# Editing an antibody Fv against a Panacea domain-containing protein

The target was a Panacea domain-containing protein from the Terrabacteria group, or possibly one domain of it. Its binding site spanned helices and adjoining loops, with an aromatic patch beside an acidic stretch.

Target sequence: MHSVLNVARYVVEHCPDLTAMKLEKLVYYCQSWALVWDGKPLFKEDFEAWANGPVCPALYKTHIHQFSISNDFLKDYQGDFDEDELETMNAVIKFYGNKNAIYLSELTHKERPWKETRGDLPLGSRSNKVIPELLMQDYYGGL

Starting Fv: VH: DVQLQESGPSLVKPSQTLSLTCSVTGDSITSWFWSWIRKFPGNRLEYMGYVDFFGDAGYNPSLKSRISITRDTSKNQYYLDLNSVTTEDTATYYCANKTMRYWGQGTLVTVSA VL: DIVLTQSPATLSVTPGNSVSLSCRASQSVNDNLHWYQQKSHESPRLLIKYADTLESGIPSRFRGRGRGTRFRLSINSVETEDFGMYFCQQRRSGPATFGGGTKLEIK

Co-folded model of the target and the binder:
């Protein structure tokens, strides 16, 4: 089991021109699709249904007050990934990595995991409710 | 209730291309990885490669000059082409998903003059 | 390529007894080691994933353990339906590889 920081470092190494918001969304999709394709999460840290989409608080703490993410961000957090995990993360980066942060935020707002976790909360309101992994696996596995 | 079924010729001559189809029912192939595995006489299993949900493939390096794995999402099928076969390619061929929880029934392909 | 060596090649057992099958990797595969059963004229059936996790629908008499380079599959109180071939597989390092198998047969 890896850390969310290992996955974030992998995303930084393979995706140029990241914002902190885009990094959070790409890491969210890595976890979501690992649950689907590999039947196993990449890491244990949770995502919460924040106003602008899923955010992992443990990752957020490392980029708080930053807008842009430099190429050396989390440089000491390189993970020792299995081949099947690399296949998953590479496919996620290929599919989502050319989309900007606003596009990805809006996409997560249309998907059940974020929406159901928010429930009836007003758009833009604060929330720290945890997005269940079973909901992520069920939704993305049904696409 | 994903189900996989291999189809194709049971006999192929040396130097020809072995072509197999995997038909998938119970789910769409467009959001998953799909693999080919073969079992030689004597019970040796070999992973051959996969196609990802974009239609891009990854191959066992031992086969990379001869193998092609493709898909047709409109037919919910994916394919194996193995070029320039020899008798050493005689095996039972299986299609499977990425974690190899779901397997086809297997199809025996004999390469013989 | 990571070589998986299974032993013994053949294991003869009387139903009701317990057995243990071995799989050794040429280098560490962490927990990315999986066990399959294959009976005559059938496709492989996943039993154990990630060294020790029982696949849904597999009887609890099957148990996997190990990490790194040494792994075992145990079957408590073998039943007549358990006879057949058993393969280990790793997906830690590409390409994925399988062991040569252990044949479980009636004594």
């Amino acid at each position: 089991m890896h850390s969310v920081l290992n996955v974030a470092r992998y995303v930084v190494e393979h995706c140029p021109d990241l914002t902190a918001m885009k990094l959070e969304k790409l890491v969210y999709y890595c976890q979501s699709w690992a649950l689907v394709w590999d039947g196993k999460p990449l890491f244990k840290e949770d995502f919460e249904a924040w106003a602008n989409g899923p955010v992992c608080p443990a990752l957020y703490k490392t980029h708080i007050h930053q807008f842009s993410i430099s190429n050396d961000f989390l440089k000491d957090y390189q993970g020792d990934f299995d081949e099947d995990e690399l296949e998953t993360m590479n496919a996620v980066i290929k599919f989502y990595g050319n989309k900007n942060a606003i596009y990805l935020s809006e996409l997560t707002h249309k998907e059940r995991p974020w929406k159901e976790t928010r429930g009836d909360l007003p758009l833009g309101s604060r929330s720290n409710k945890v997005i269940p992994e079973l909901l992520m696996q069920d939704y993305y596995g049904g696409l | 209730d994903v189900q996989l079924q291999e189809s194709g010729p049971s006999l192929v001559k040396p130097s020809q291309t072995l072509s197999l189809t995997c038909s998938v029912t119970g789910d769409s192939i467009t959001s998953w990885f799909w693999s080919w595995i073969r079992k030689f006489p004597g019970n040796r299993l070999e992973y051959m490669g996969y196609v990802d949900f974009f239609g891009d493939a990854g191959y066992n390096p031992s086969l990379k000059s001869r193998i092609s794995i493709t898909r047709d999402t409109s037919k919910n099928q994916y394919y194996l082409d193995l070029n320039s076969v020899t008798t050493e390619d005689t095996a039972t061929y299986y299609c499977a998903n990425k974690t190899m929880r779901y397997w086809g029934q297997g199809t025996l392909v004999t390469v013989s003059a | 390529d990571i070589v998986l060596t299974q032993s013994p090649a053949t294991l003869s057992v009387t139903p009701g007894n317990s057995v243990s099958l071995s799989c050794r990797a040429s280098q560490s595969v962490n927990d990315n080691l999986h066990w399959y059963q294959q009976k005559s004229h059938e496709s492989p059936r996943l039993l154990i994933k990630y060294a020790d996790t029982l696949e849904s629908g597999i009887p609890s008499r099957f148990r996997g353990r190990g990490r790194g380079t040494r792994f075992r599959l145990s079957i408590n109180s073998v039943e007549t339906e358990d006879f057949g071939m058993y393969f280990c597989q790793q997906r830690r390092s590409g390409p994925a590889t399988f062991g040569g198998g252990t044949k479980l047969e009636i004594k």

Residues were numbered sequentially along each chain, not by an antibody scheme. All structures and changes in binding came from computation, not experiment.

## Step 1: Heavy-chain Tyr50→Phe

Heavy-chain Tyr50, in CDR-H2, rested against target Glu87. With Phe in its place, recognition of the target was predicted to continue essentially unaltered. The ring still met Glu87, suggesting that the hydroxyl added little. The starting design remained the reference, the best design so far.

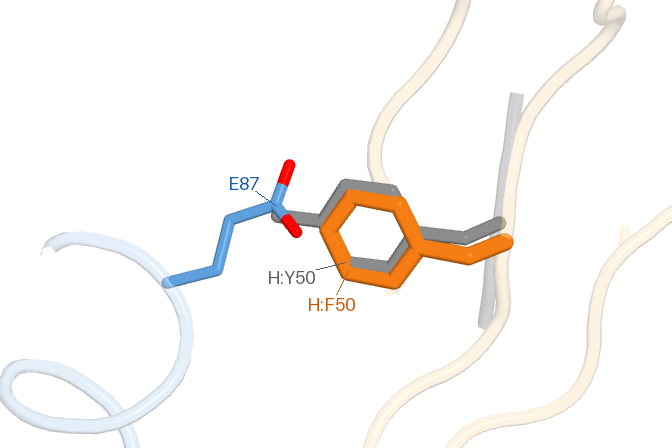
Heavy-chain Tyr50→Phe, with the old side chain in gray, the new one in orange and target Glu87 in blue. Here and below, any dashes link polar atoms that lie close in one sampled model; the text goes by what most predictions agree on, which may be fewer bonds.

## Step 2: Heavy-chain Lys98→Asn and light-chain Asp31→Thr

Heavy-chain Lys98 (CDR-H3) formed salt bridges with target Asp38 and Glu87 and hydrogen bonds to Thr88 and the Asp84 backbone. Light-chain Asp31 (CDR-L1) paired with target Lys40 but lay near the like-charged Asp82.

What these edits did to predicted binding was weaken it greatly, and neither was kept. No reliable pose emerged. Losing a positive charge among acidic residues was a plausible cause, although the two effects could not be separated.

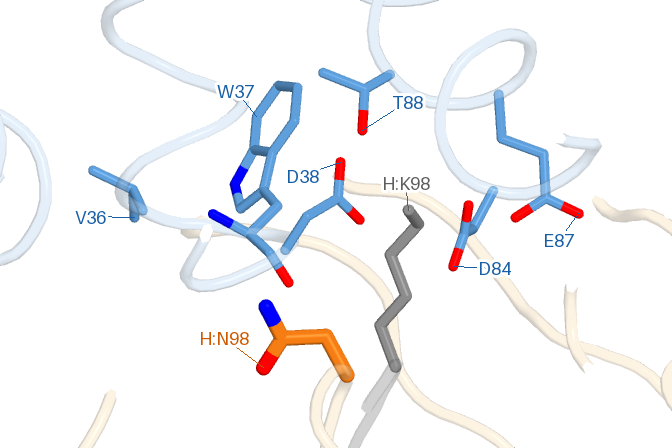
Heavy-chain Lys98→Asn, overlaid on the earlier pose, with target Asp38, Asp84, Glu87 and Thr88.

## Step 3: Heavy-chain Ser31→Ala and light-chain Asn30→Arg

Heavy-chain Ser31 (CDR-H1) hydrogen-bonded to the backbone of target Leu143 and, through its own backbone, to target Trp37. Light-chain Asn30 (CDR-L1) only grazed target Asp80 and Asp82.

Modelled binding under these edits was improved, and both entered the reference. Arg30 formed salt bridges with both aspartates and bonded to the Asp80 backbone, while Ala31 kept only the Trp37 bond. The added charge pairing was the likelier explanation, but neither edit was tested alone.

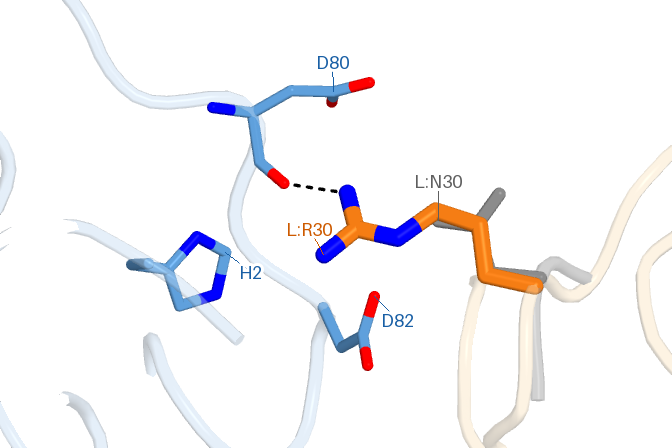
Light-chain Asn30→Arg with target His2, Asp80 and Asp82.

## Step 4: Light-chain Arg92→Pro

Light-chain Arg92 (CDR-L3) made salt bridges with target Asp80 and Asp82, a hydrogen bond to the Phe81 backbone and a backbone-to-backbone bond with Glu83. With Pro substituted, recognition was predicted to deteriorate sharply, and the edit was dropped. The complex could not be modelled with confidence. Proline lacks both the charge and a backbone NH, and it may also have distorted the loop.

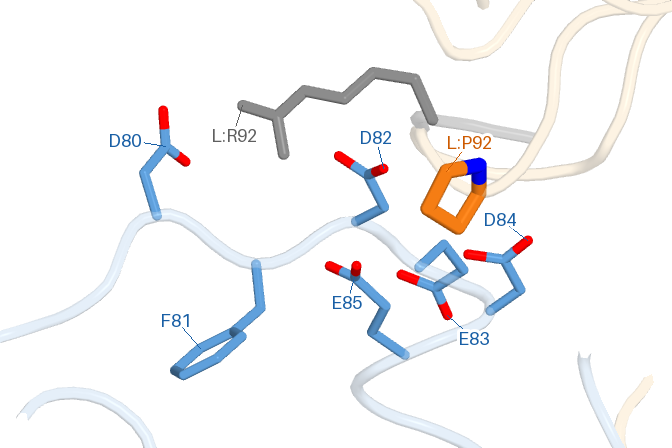
Light-chain Arg92→Pro, overlaid on the earlier pose, with target Asp80 through Glu85.

## Step 5: Light-chain Arg30→Leu

Light-chain Arg30 paired with target Asp80 and Asp82. The computed effect of Leu was to weaken binding, so Arg stayed. Leu30 merely brushed Asp80, suggesting that this acidic loop rewarded positive charge over hydrophobic bulk.

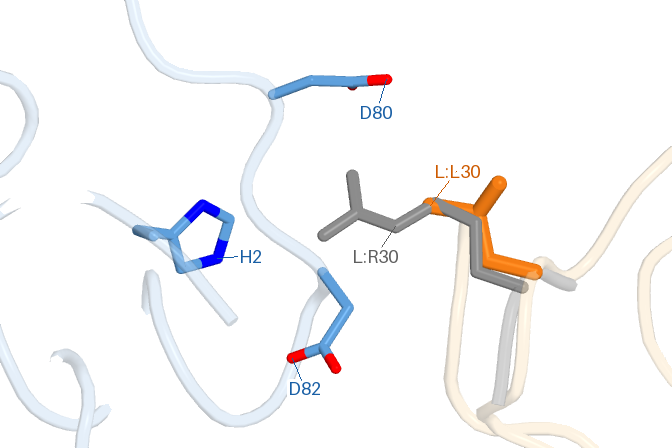
Light-chain Arg30→Leu with target His2, Asp80 and Asp82.

## Step 6: Light-chain Asn32→Gly

Light-chain Asn32 (CDR-L1) hydrogen-bonded to target Asp82 and Asp84. Predicted binding with Gly was roughly preserved, and the reference stood. Gly32 made no stable contact, while heavy-chain Phe53 and Phe54 gained packing against target Trp33. The lost bonds were perhaps worth little, or were offset by such gains.

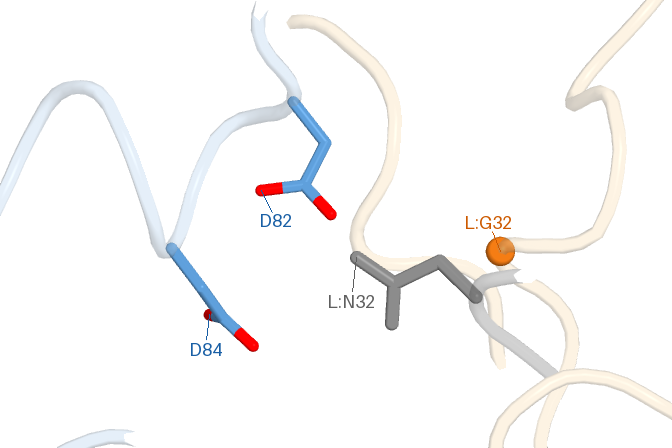
Light-chain Asn32→Gly with target Asp82 and Asp84.

## Step 7: Heavy-chain Lys98→Ile

Heavy-chain Lys98 lay against target Trp37 while bonding to Asp38, Asp84, Glu87 and Thr88. With Ile there, recognition was expected to deteriorate severely, and Lys was retained. No dependable pose was found. A branched hydrocarbon presumably could not replace the ammonium group, and losing that charge could also have sufficed to explain step 2.

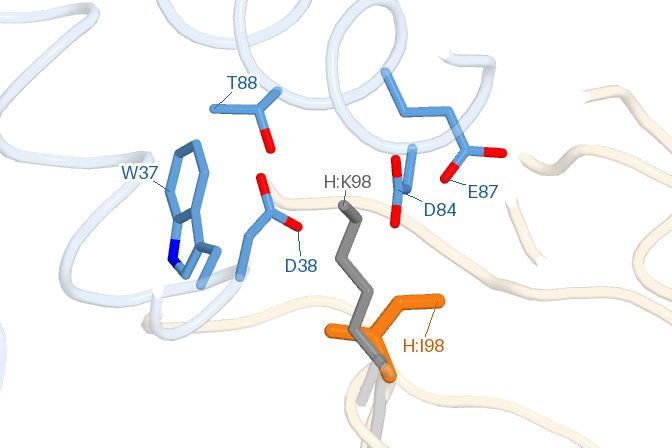
Heavy-chain Lys98→Ile, overlaid on the earlier pose, with target Trp37, Asp38, Asp84, Glu87 and Thr88.

## Step 8: Light-chain Arg30→Gln and Gly94→Gln

Light-chain Arg30 bridged target Asp80 and Asp82, whereas light-chain Gly94 (CDR-L3) scarcely reached target Glu83. What the pair did to modelled binding was weaken it, and both were discarded. Gln30 hydrogen-bonded to Asp80, and Gln94 to Glu83. These neutral bonds apparently did not make up for the salt bridges, in line with step 5, though Gln94 may have carried its own cost.

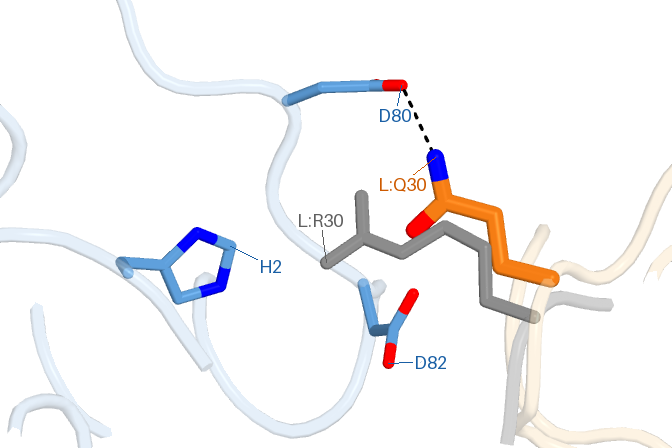
Light-chain Arg30→Gln with target His2, Asp80 and Asp82.

## Step 9: Light-chain Arg91→Glu

Light-chain Arg91 (CDR-L3) packed against target Asp84 and formed a salt bridge with it. Predicted binding under this edit was greatly impaired, leaving the reference unchanged. Glu91 gained a backbone bond with target Glu83 but sat close to Asp84 and Glu87, probably turning attraction into repulsion.

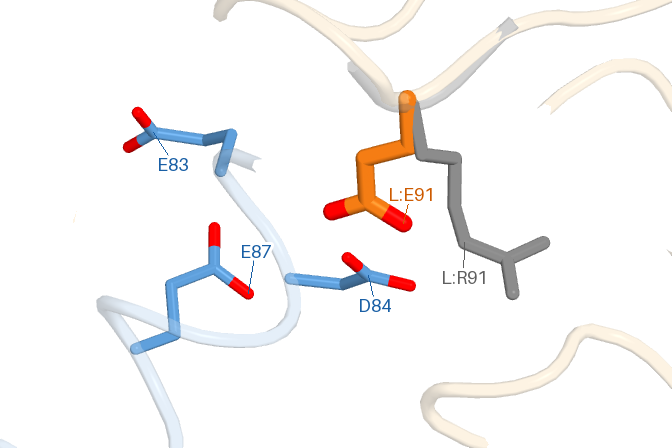
Light-chain Arg91→Glu with target Glu83, Asp84 and Glu87.

## Step 10: Heavy-chain Trp32→Tyr and light-chain Ser93→Leu

Heavy-chain Trp32 (CDR-H1) leaned on target Val36 and Trp37, and light-chain Ser93 (CDR-L3) lightly touched target Glu83. With both edits made, recognition was predicted to continue much as before, and neither was adopted. Tyr32 contacted only Val36, and Leu93 remained peripheral. The indole's contact with Trp37 thus seemed dispensable.

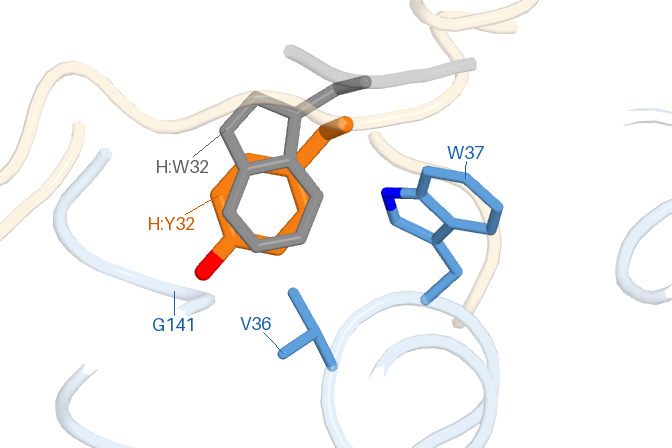
Heavy-chain Trp32→Tyr with target Val36, Trp37 and Gly141.

## Step 11: Heavy-chain Trp32→Leu

Heavy-chain Trp32, still against target Val36 and Trp37, was next replaced alone. The computed effect was to strengthen binding, and this variant became the reference.

Leu32 touched only Val36, but heavy-chain Ala31 now packed against target Gly141, and heavy-chain Phe53 and Phe54 against target Trp33. A side chain smaller than Trp or Tyr may have let these loops settle closer. Similar contacts had appeared in step 6 without net benefit, so this reading remained tentative.

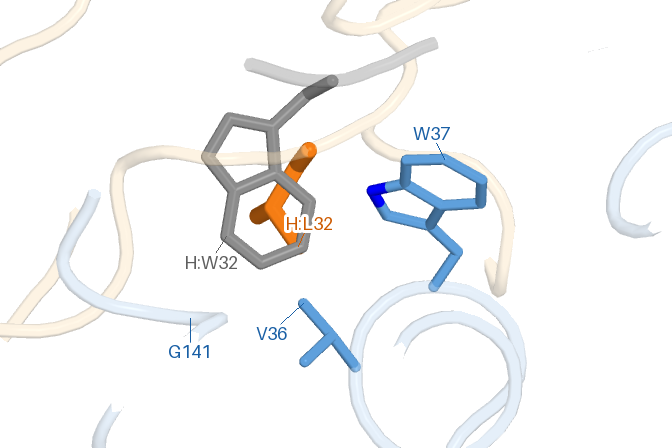
Heavy-chain Trp32→Leu with target Val36, Trp37 and Gly141.

## Step 12: Light-chain Arg91→Asn

Light-chain Arg91 now held target Asp84 through packing, a salt bridge and a backbone bond. Modelled binding with Asn was impaired, so Arg was kept. Asn91 hydrogen-bonded to Asp84 and the target Glu83 backbone, and light-chain Arg30 lost its salt bridge to target Asp82. Removing the charge cost less than reversing it, as expected for an electrostatic role.

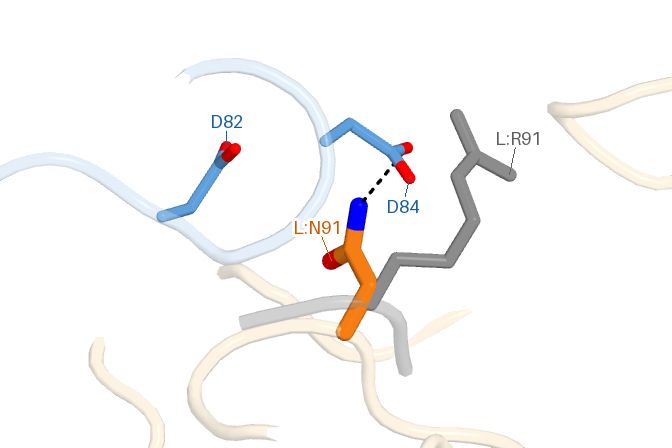
Light-chain Arg91→Asn with target Asp82 and Asp84.

## Step 13: Heavy-chain Ala31→Met and Phe54→Val

Heavy-chain Ala31 contacted target Trp33, Trp37 and Gly141. Heavy-chain Phe54 (CDR-H2) nestled among target Trp33, Trp37, Ala91, Phe95 and Tyr96.

With both replaced, recognition was expected to stay about level, and the reference was retained. Met31 reached target Leu143 while keeping both tryptophan contacts, and Val54 met only target Lys94 and Phe95. Heavy-chain Asp52 also gained a salt bridge to Lys94. Gains and losses may have cancelled.

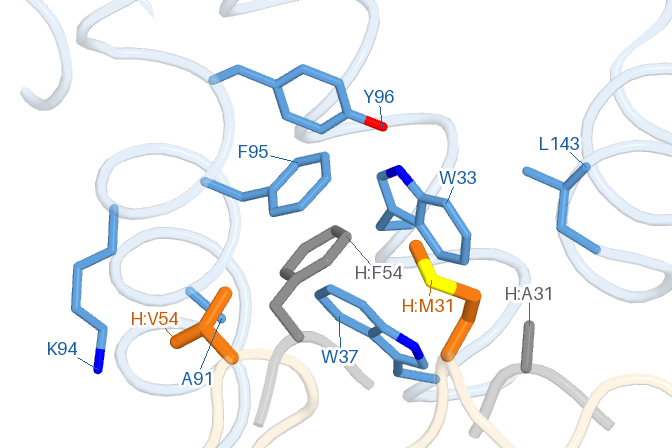
Heavy-chain Ala31→Met and Phe54→Val with target Trp33, Trp37, Ala91, Lys94, Phe95, Tyr96 and Leu143.

## Step 14: Heavy-chain Asp52→Thr

Heavy-chain Asp52 (CDR-H2) had only marginal contact with target Ala91. Predicted binding under this edit was improved, and Thr joined the reference. Thr52 packed against target Trp37, which heavy-chain Phe53 ceased to contact. A small, neutral side chain bearing a methyl group probably suited this hydrophobic patch better than a carboxylate.

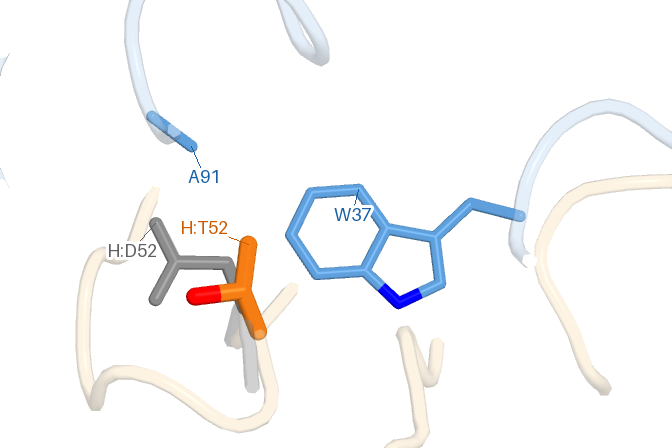
Heavy-chain Asp52→Thr with target Trp37 and Ala91.

## Final design and target preferences

The best design carried heavy-chain Ser31→Ala, Trp32→Leu and Asp52→Thr, together with light-chain Asn30→Arg. It was predicted to bind far better than the starting Fv, through a confidently modelled interface.

Final Fv: VH: DVQLQESGPSLVKPSQTLSLTCSVTGDSITALFWSWIRKFPGNRLEYMGYVTFFGDAGYNPSLKSRISITRDTSKNQYYLDLNSVTTEDTATYYCANKTMRYWGQGTLVTVSA VL: DIVLTQSPATLSVTPGNSVSLSCRASQSVRDNLHWYQQKSHESPRLLIKYADTLESGIPSRFRGRGRGTRFRLSINSVETEDFGMYFCQQRRSGPATFGGGTKLEIK

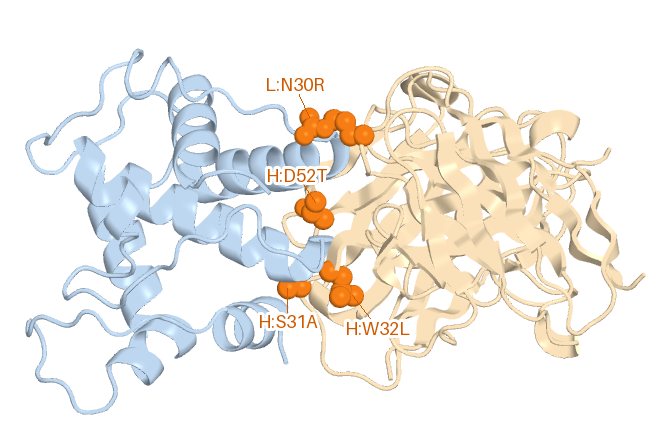
The final complex, with the target in pale blue, the binder in pale orange and the side chains that differ from the start as orange spheres.

The predictions favored positive charge facing the target's acidic residues. Heavy-chain Lys98 engaged target Asp38 and Glu87, light-chain Arg91 engaged target Asp84, and light-chain Arg30 and Arg92 faced the target's Asp80–Asp82 loop. Every variant that removed one of these charges fared worse, so neutral replacements, and especially Glu at light-chain 91 or Pro at light-chain 92, appeared best avoided.

Around target Trp33, Val36 and Trp37, the predictions favored compact, uncharged side chains: Leu over an aromatic at heavy-chain 32, and Thr over Asp at heavy-chain 52. Heavy-chain Phe54 covered much of the aromatic patch, although Val was tolerated alongside heavy-chain Met31. The hydroxyl of heavy-chain Tyr50 and the side chain of light-chain Asn32 could each be removed at little predicted cost.